Editing a nanobody against a DUF982 domain-containing protein

The starting nanobody rests on two parts of its target, a DUF982 domain-containing protein from the Rhizobium/Agrobacterium group. CDR2 lies against a helix, while CDR3 runs alongside the N-terminal segment. All structures and outcomes here are computed predictions, plausible but never measured.

Target: MSVVVTTSASWRAPVLIRIGFGSSEAVRSPSEALDYLVERWPREVGDHHKIALHKCLVATTGAIPVEVAREAFISAAIEAYVLA

Starting design: QVQLVESGGGLVQTGGSLRLSCAASGRTSSLYTVGWFRQAPGKEREFVSSIVLIVDYPFYANSVKGRFTISRDNAKNTVYLQMNSLKAEDTAVYYCAASRRVLVNGPDESEYDYWGQGTQVTVSS

This is the structural model for those sequences.
């Protein structure tokens, strides 16, 4: 386990991603997103990956709306070719 | 295994500044959070500051906000604590700690896997 976070509110709608073969996975909150961004993300670090890490981390503190982190996560998923 | 070595402690007058360093060696690629804790004589060890390494995002205890700044030099595997406007109550042994987890705020000592030996900071009037 690489991420310990306080509870964060869920997004109104999940973000569906697919990493490798298999079915898509639903990501429902900034804290879940951090687990993917740290542990399961494709190796190359891009600009949107760093922004998503930042926004999701800040959203778990309550400093920004969780939906702002959702948009950043979607952008990172597009960058990494994992958006389902 | 990870080893942490603190340095930069010493004696300083009230209002002065010190910069503490925490040099990490070993399997440092597994570290996601570095924190600073301090312990004054006769008191429990308390959280000072932490930084989430992947995004350089800092957290601070209320007692040090505005006076202390945590930062890092990724090339040197070193985290710094710049301490300005030092007060007598900042006198303590300062410990560097590291976690294999991303910690939000990071005040819980039990979440840290590795600890340094500490460096003394003494603030005199």
């Amino acid at each position: 386990m690489s991420v310990v976070v306080t509870t964060s509110a869920s997004w109104r709608a999940p973000v569906l991603i697919r990493i490798g073969f298999g079915s898509s996975e639903a990501v429902r909150s900034p804290s879940e997103a951090l687990d993917y961004l740290v542990e399961r993300w494709p190796r190359e670090v891009g600009d949107h990956h760093k922004i998503a890490l930042h926004k999701c981390l800040v959203a778990t503190t309550g400093a920004i709306p969780v939906e702002v982190a959702r948009e950043a996560f979607i952008s990172a998923a597009i960058e990494a070719y994992v958006l389902a | 295994q990870v080893q942490l070595v603190e340095s930069g402690g010493g004696l300083v007058q009230t209002g002065g500044s010190l910069r503490l360093s925490c040099a990490a060696s070993g399997r440092t690629s597994s570290l996601y959070t570095v924190g600073w804790f301090r312990q004054a004589p006769g008191k429990e060890r308390e959280f000072v500051s932490s930084i989430v390494l992947i995004v350089d995002y800092p957290f601070y205890a209320n007692s040090v906000k505005g006076r202390f700044t945590i930062s890092r030099d990724n090339a040197k595997n070193t985290v710094y604590l710049q301490m300005n406007s030092l007060k007598a109550e900042d006198t303590a042994v300062y410990y560097c700690a590291a976690s294999r987890r991303v910690l939000v705020n990071g005040p819980d000592e039990s979440e840290y896997d590795y600890w340094g030996q500490g460096t003394q900071v003494t603030v005199s009037s």

Numbering is sequential along each chain, without an antibody scheme. In CDR2, binder V52, I54, V55, Y57 and F59 cover target L53, H54, L57, V58 and T61. In CDR3, binder V102 and V104 form backbone hydrogen bonds with the N-terminal segment. Each step edits the reference, meaning the best design so far.

Binder Y57, in CDR2, lies against target L57 and V58. Is Y57I a predicted upgrade for binding? No, it's a downgrade. The variant has no reliable pose, so its contacts are unknown. Isoleucine is hydrophobic but probably cannot replace the ring's broad face.

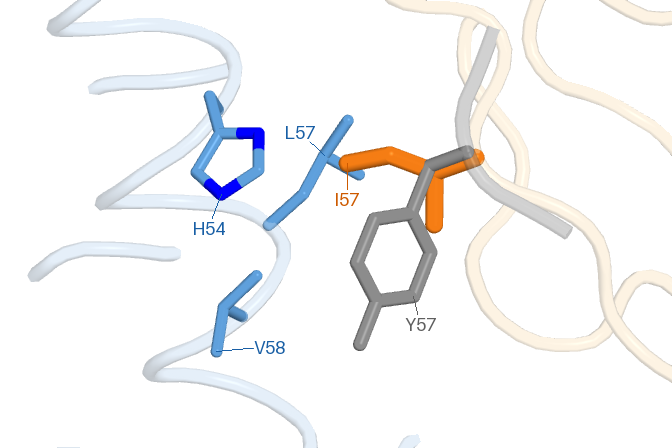
Y57I beside target H54, L57 and V58, with the old side chain gray, the new one orange and target residues blue. Throughout, dashed lines are the polar contacts of just the one model drawn; the discussion ignores those that don't recur across predictions.

Binder Y32, in CDR1, grazes target V38. With Y32W, would the modelled complex be more or less stable? About equally stable, so the reference stands. Tryptophan reaches target V38 and L53, but binder I54 loses L53, perhaps cancelling the gain.

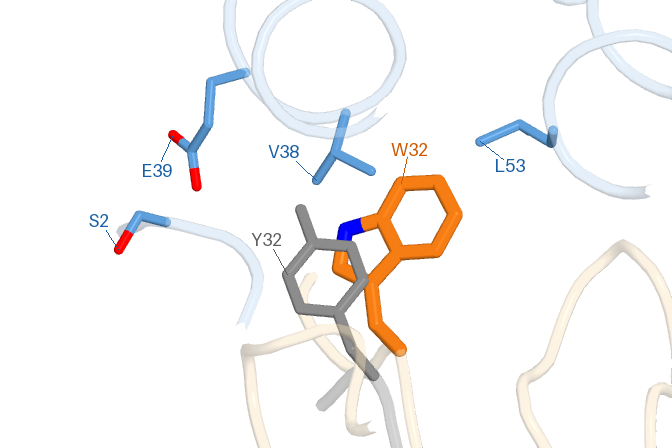
Y32W near target S2, V38, E39 and L53.

Binder V55, in CDR2, sits against target L53 and H54. What's the verdict on V55Y? Unfavourable, with weaker predicted binding. No dependable pose emerges, and the ring may be too bulky for this spot.

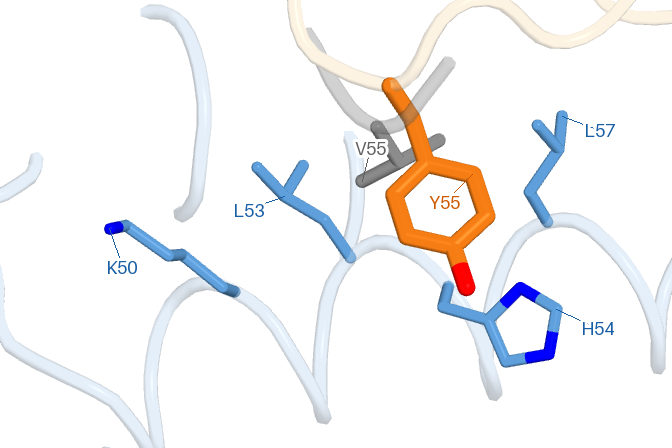
V55Y near target K50, L53, H54 and L57.

Binder L103, in CDR3, contacts target V4. Is L103I an upgrade? Yes, predicted binding improves, and the edit is kept. Isoleucine only brushes target V4, so contacts don't explain the gain. Its beta-branched side chain may favor an extended backbone suited to pairing with the target.

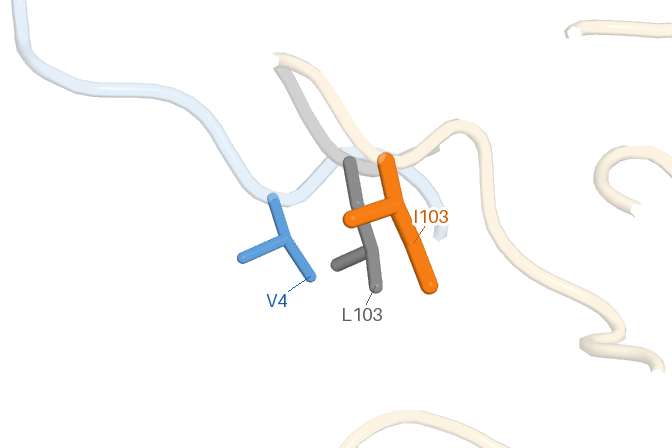
L103I beside target V4.

Binder V102 touches target V3 and makes backbone hydrogen bonds with S2 and V4. Would V102I make the complex more or less stable? Far more stable in the prediction, and it joins the reference. Isoleucine still touches target V3, but its backbone bonds move to V3 and V5. Binder R101 trades target M1 and V4 for V3 and V5, binder Y32 gains target V3, and binder V104 loses its backbone bond to target V4. The slightly larger side chain seems to favor a better-fitting alignment, shifted by one residue.

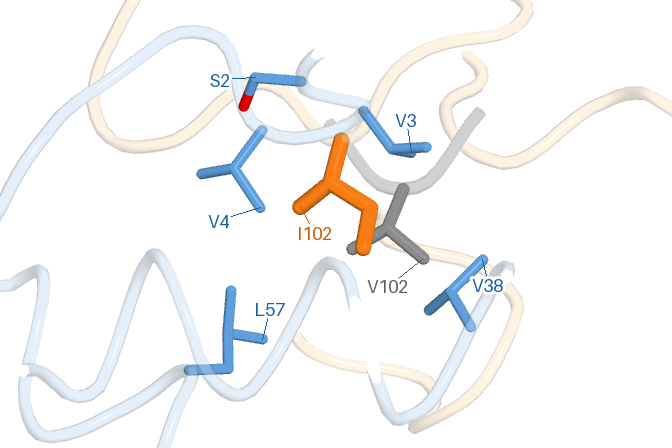
V102I with target S2, V3, V4, V38 and L57.

Binder N105, in CDR3, has no consistent target contact. What's the verdict on N105P? Unfavourable: predicted binding weakens. Proline skims target T6, binder I102 bonds to target S2, and binder Y32 and R101 lose their newly gained contacts. Proline's rigid backbone may disturb the shifted alignment.

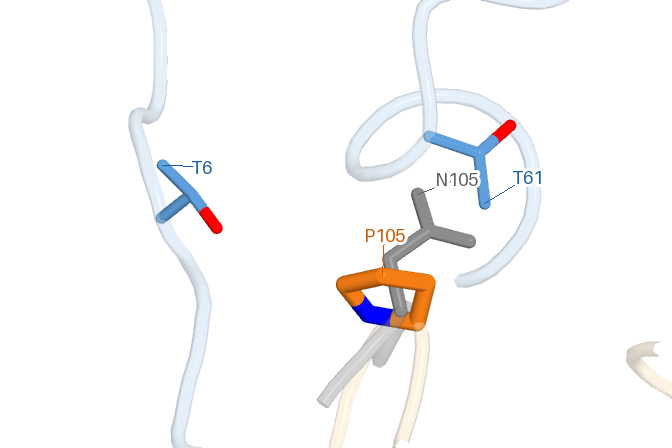
N105P near target T6 and T61.

Binder V55 still meets target L53 and H54. Is V55T an upgrade? No, it's a large predicted downgrade. Threonine keeps target L53 and exchanges H54 for L57, while CDR3's backbone bonds to target V4 return. Threonine resembles valine in shape, so its hydroxyl is probably unwelcome on this largely nonpolar patch.

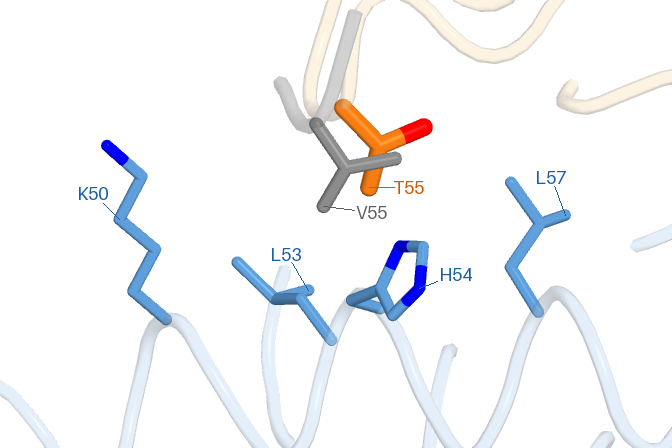
V55T among target K50, L53, H54 and L57.

Binder S30, in CDR1, makes no lasting contact with the target. Would S30R leave the complex more or less stable? More stable as modelled, and it is carried forward. Arginine forms a salt bridge with target E39, a charge pairing that serine cannot offer. This apparently outweighs binder I102 and I103 losing contact with target V3 and V5, respectively.

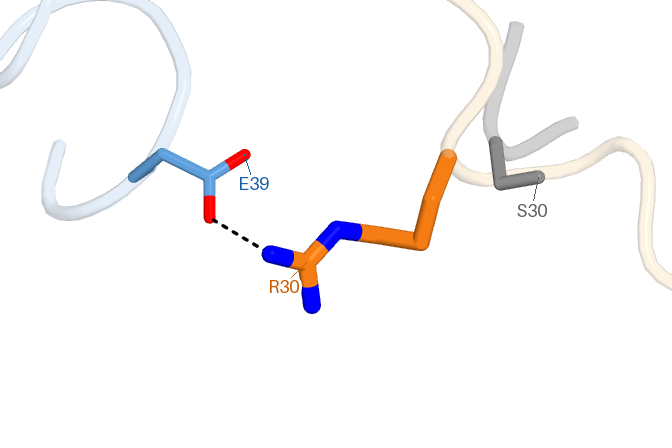
S30R beside target E39.

Binder Y32 now rests on target V3 and V38 and hydrogen-bonds to E39. What's the verdict on Y32R? Unfavourable, with weaker binding expected. Arginine keeps target V38 and forms a salt bridge with E39, but loses V3, as does binder R101. Since tryptophan was tolerated, an aromatic ring likely serves better here than a second charge near target E39.

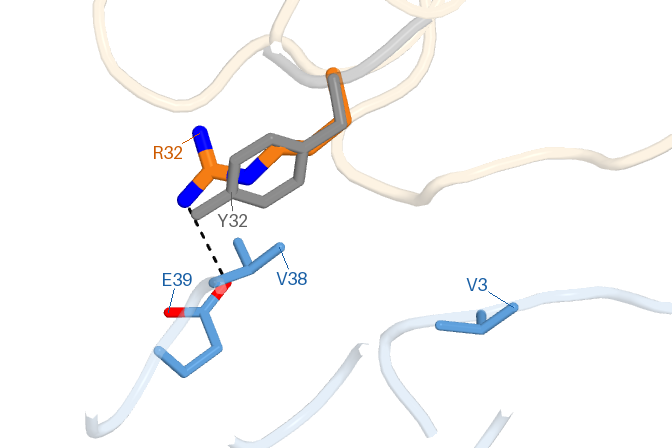
Y32R with target V3, V38 and E39.

Binder D108, in CDR3, has no regular partner on the target. Is D108L an upgrade? No, it's a predicted downgrade. Leucine reaches target V4, but binder Y32 and R101 lose target V3, and R101 swaps V5 for V4. The added hydrophobic contact may come at the expense of the segment's alignment.

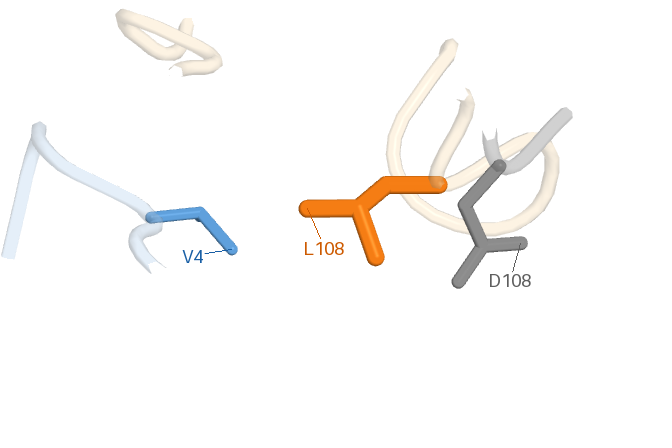
D108L beside target V4.

Binder N105 remains without a steady contact in the reference carrying R30. Would N105P make this complex more or less stable? Less stable, by prediction. Proline again just grazes target T6, and binder Y32 and R101 lose the same contacts as before. The added salt bridge does not appear to make proline acceptable.

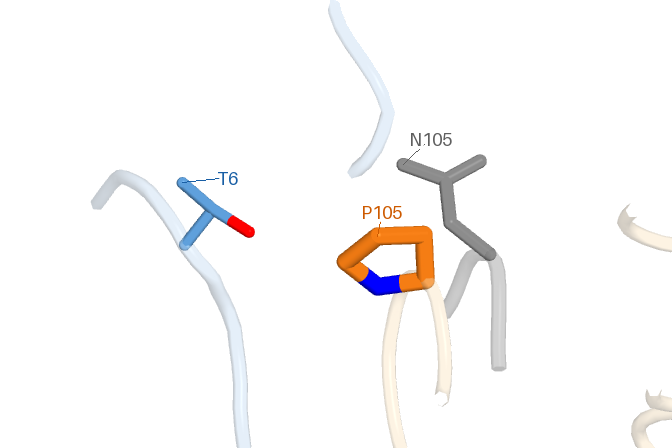
N105P near target T6.

Binder Y57 now spans target H54, L57 and V58. What's the verdict on Y57R? Strongly unfavourable, with much weaker predicted binding. The variant cannot be placed with confidence. A flexible, charged chain is presumably a poor substitute for a flat ring on this helix.

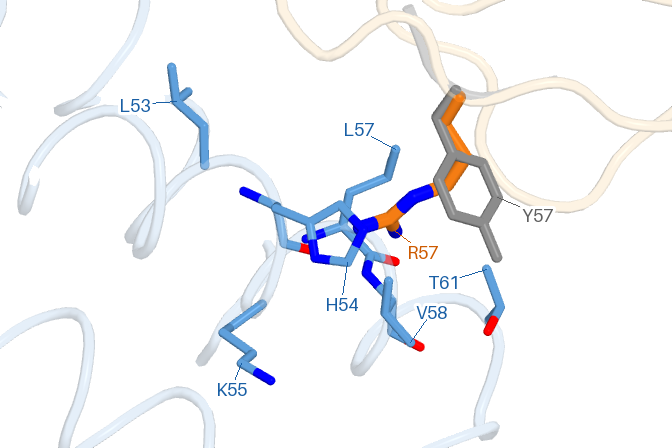
Y57R laid onto the reference's pose, with target L53, H54, K55, L57, V58 and T61.

Binder E111, in CDR3, leans on target V5. Is E111L an upgrade? No, predicted binding declines. Leucine meets target V4 instead, binder I102 bonds to target S2, and binder Y32 and R101 lose target V3. As at position 108, replacing an acidic residue with leucine seems to unsettle the alignment.

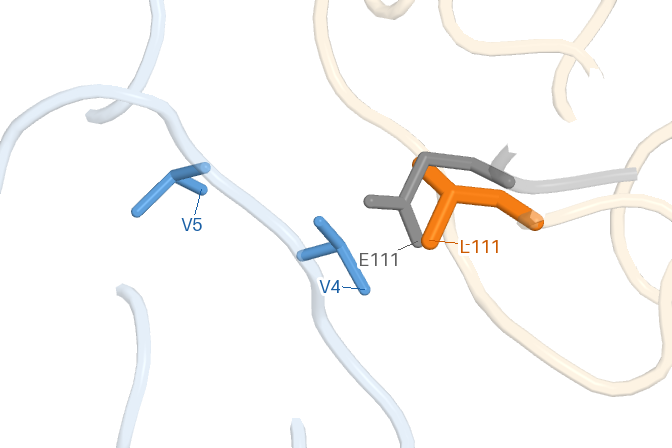
E111L near target V4 and V5.

Binder I54, in CDR2, lightly touches target V38 and L53. Would I54F make the complex more or less stable? Far less stable in the model. Phenylalanine presses against target V38, while binder Y32 loses target V3 and binder R101 loses V3 and V5. The ring may crowd the space where the helices and N-terminal segment meet.

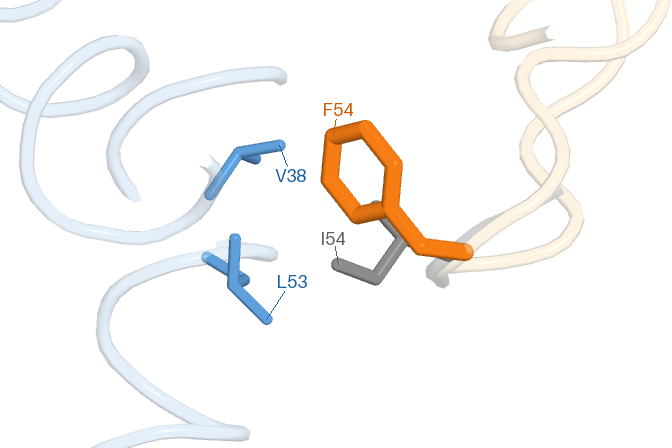
I54F beside target V38 and L53.

Binder V55 contacts target L53 and H54. What's the verdict on V55L? Unfavourable, as predicted binding drops. Leucine keeps both contacts and adds target L57, yet binder Y32 and R101 lose target V3. Taken with tyrosine and threonine, this suggests that the position needs a side chain both small and nonpolar.

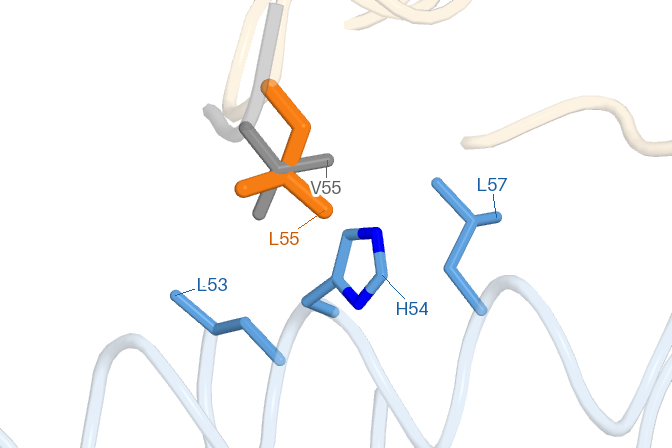
V55L with target L53, H54 and L57.

Binder Y57 covers target H54, L57 and V58. Is Y57N an upgrade? No, it's a large predicted downgrade. No trustworthy pose is found. Asparagine, like isoleucine and arginine, lacks an aromatic ring, which is probably what this surface needs.

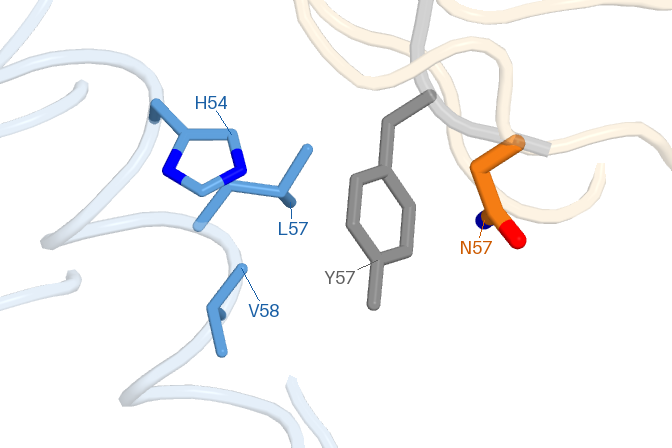
Y57N near target H54, L57 and V58.

The best design overall carries S30R + V102I + L103I. It is predicted to bind far better than the start, with moderate confidence in its modelled interface.

Final design: QVQLVESGGGLVQTGGSLRLSCAASGRTSRLYTVGWFRQAPGKEREFVSSIVLIVDYPFYANSVKGRFTISRDNAKNTVYLQMNSLKAEDTAVYYCAASRRIIVNGPDESEYDYWGQGTQVTVSS

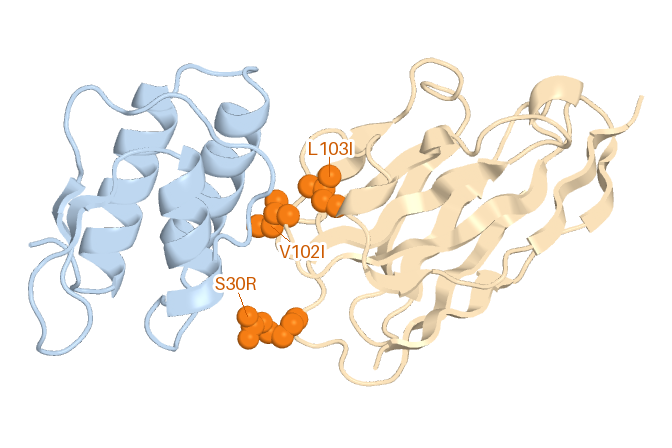
The whole final complex, with the target pale blue, the binder pale orange and side chains that differ from the start as orange spheres.

On the target helix running from L53 to T61, the predictions favor a close hydrophobic fit: tyrosine at binder position 57 and compact valine at 55, supported by binder V52 and F59, with isoleucine retained at 54. At the target's N-terminal segment, they favor isoleucine at binder positions 102 and 103, with the backbone of 102 bonded to target V3 and V5. Binder R101 lies against those same valines, binder E111 meets target V5, and binder V104 reaches target T6, T60 and T61. Around target V38 and E39, they favor arginine at binder position 30 and an aromatic ring at 32.

The predictions argue against replacing binder Y57 with a nonaromatic residue, adding bulk at 54 or 55, adding polarity at 55, or placing arginine at 32, proline at 105 or leucine at 108 or 111. An extra local contact does not appear worthwhile when it costs binder Y32 and R101 their hold on the target's N-terminal segment.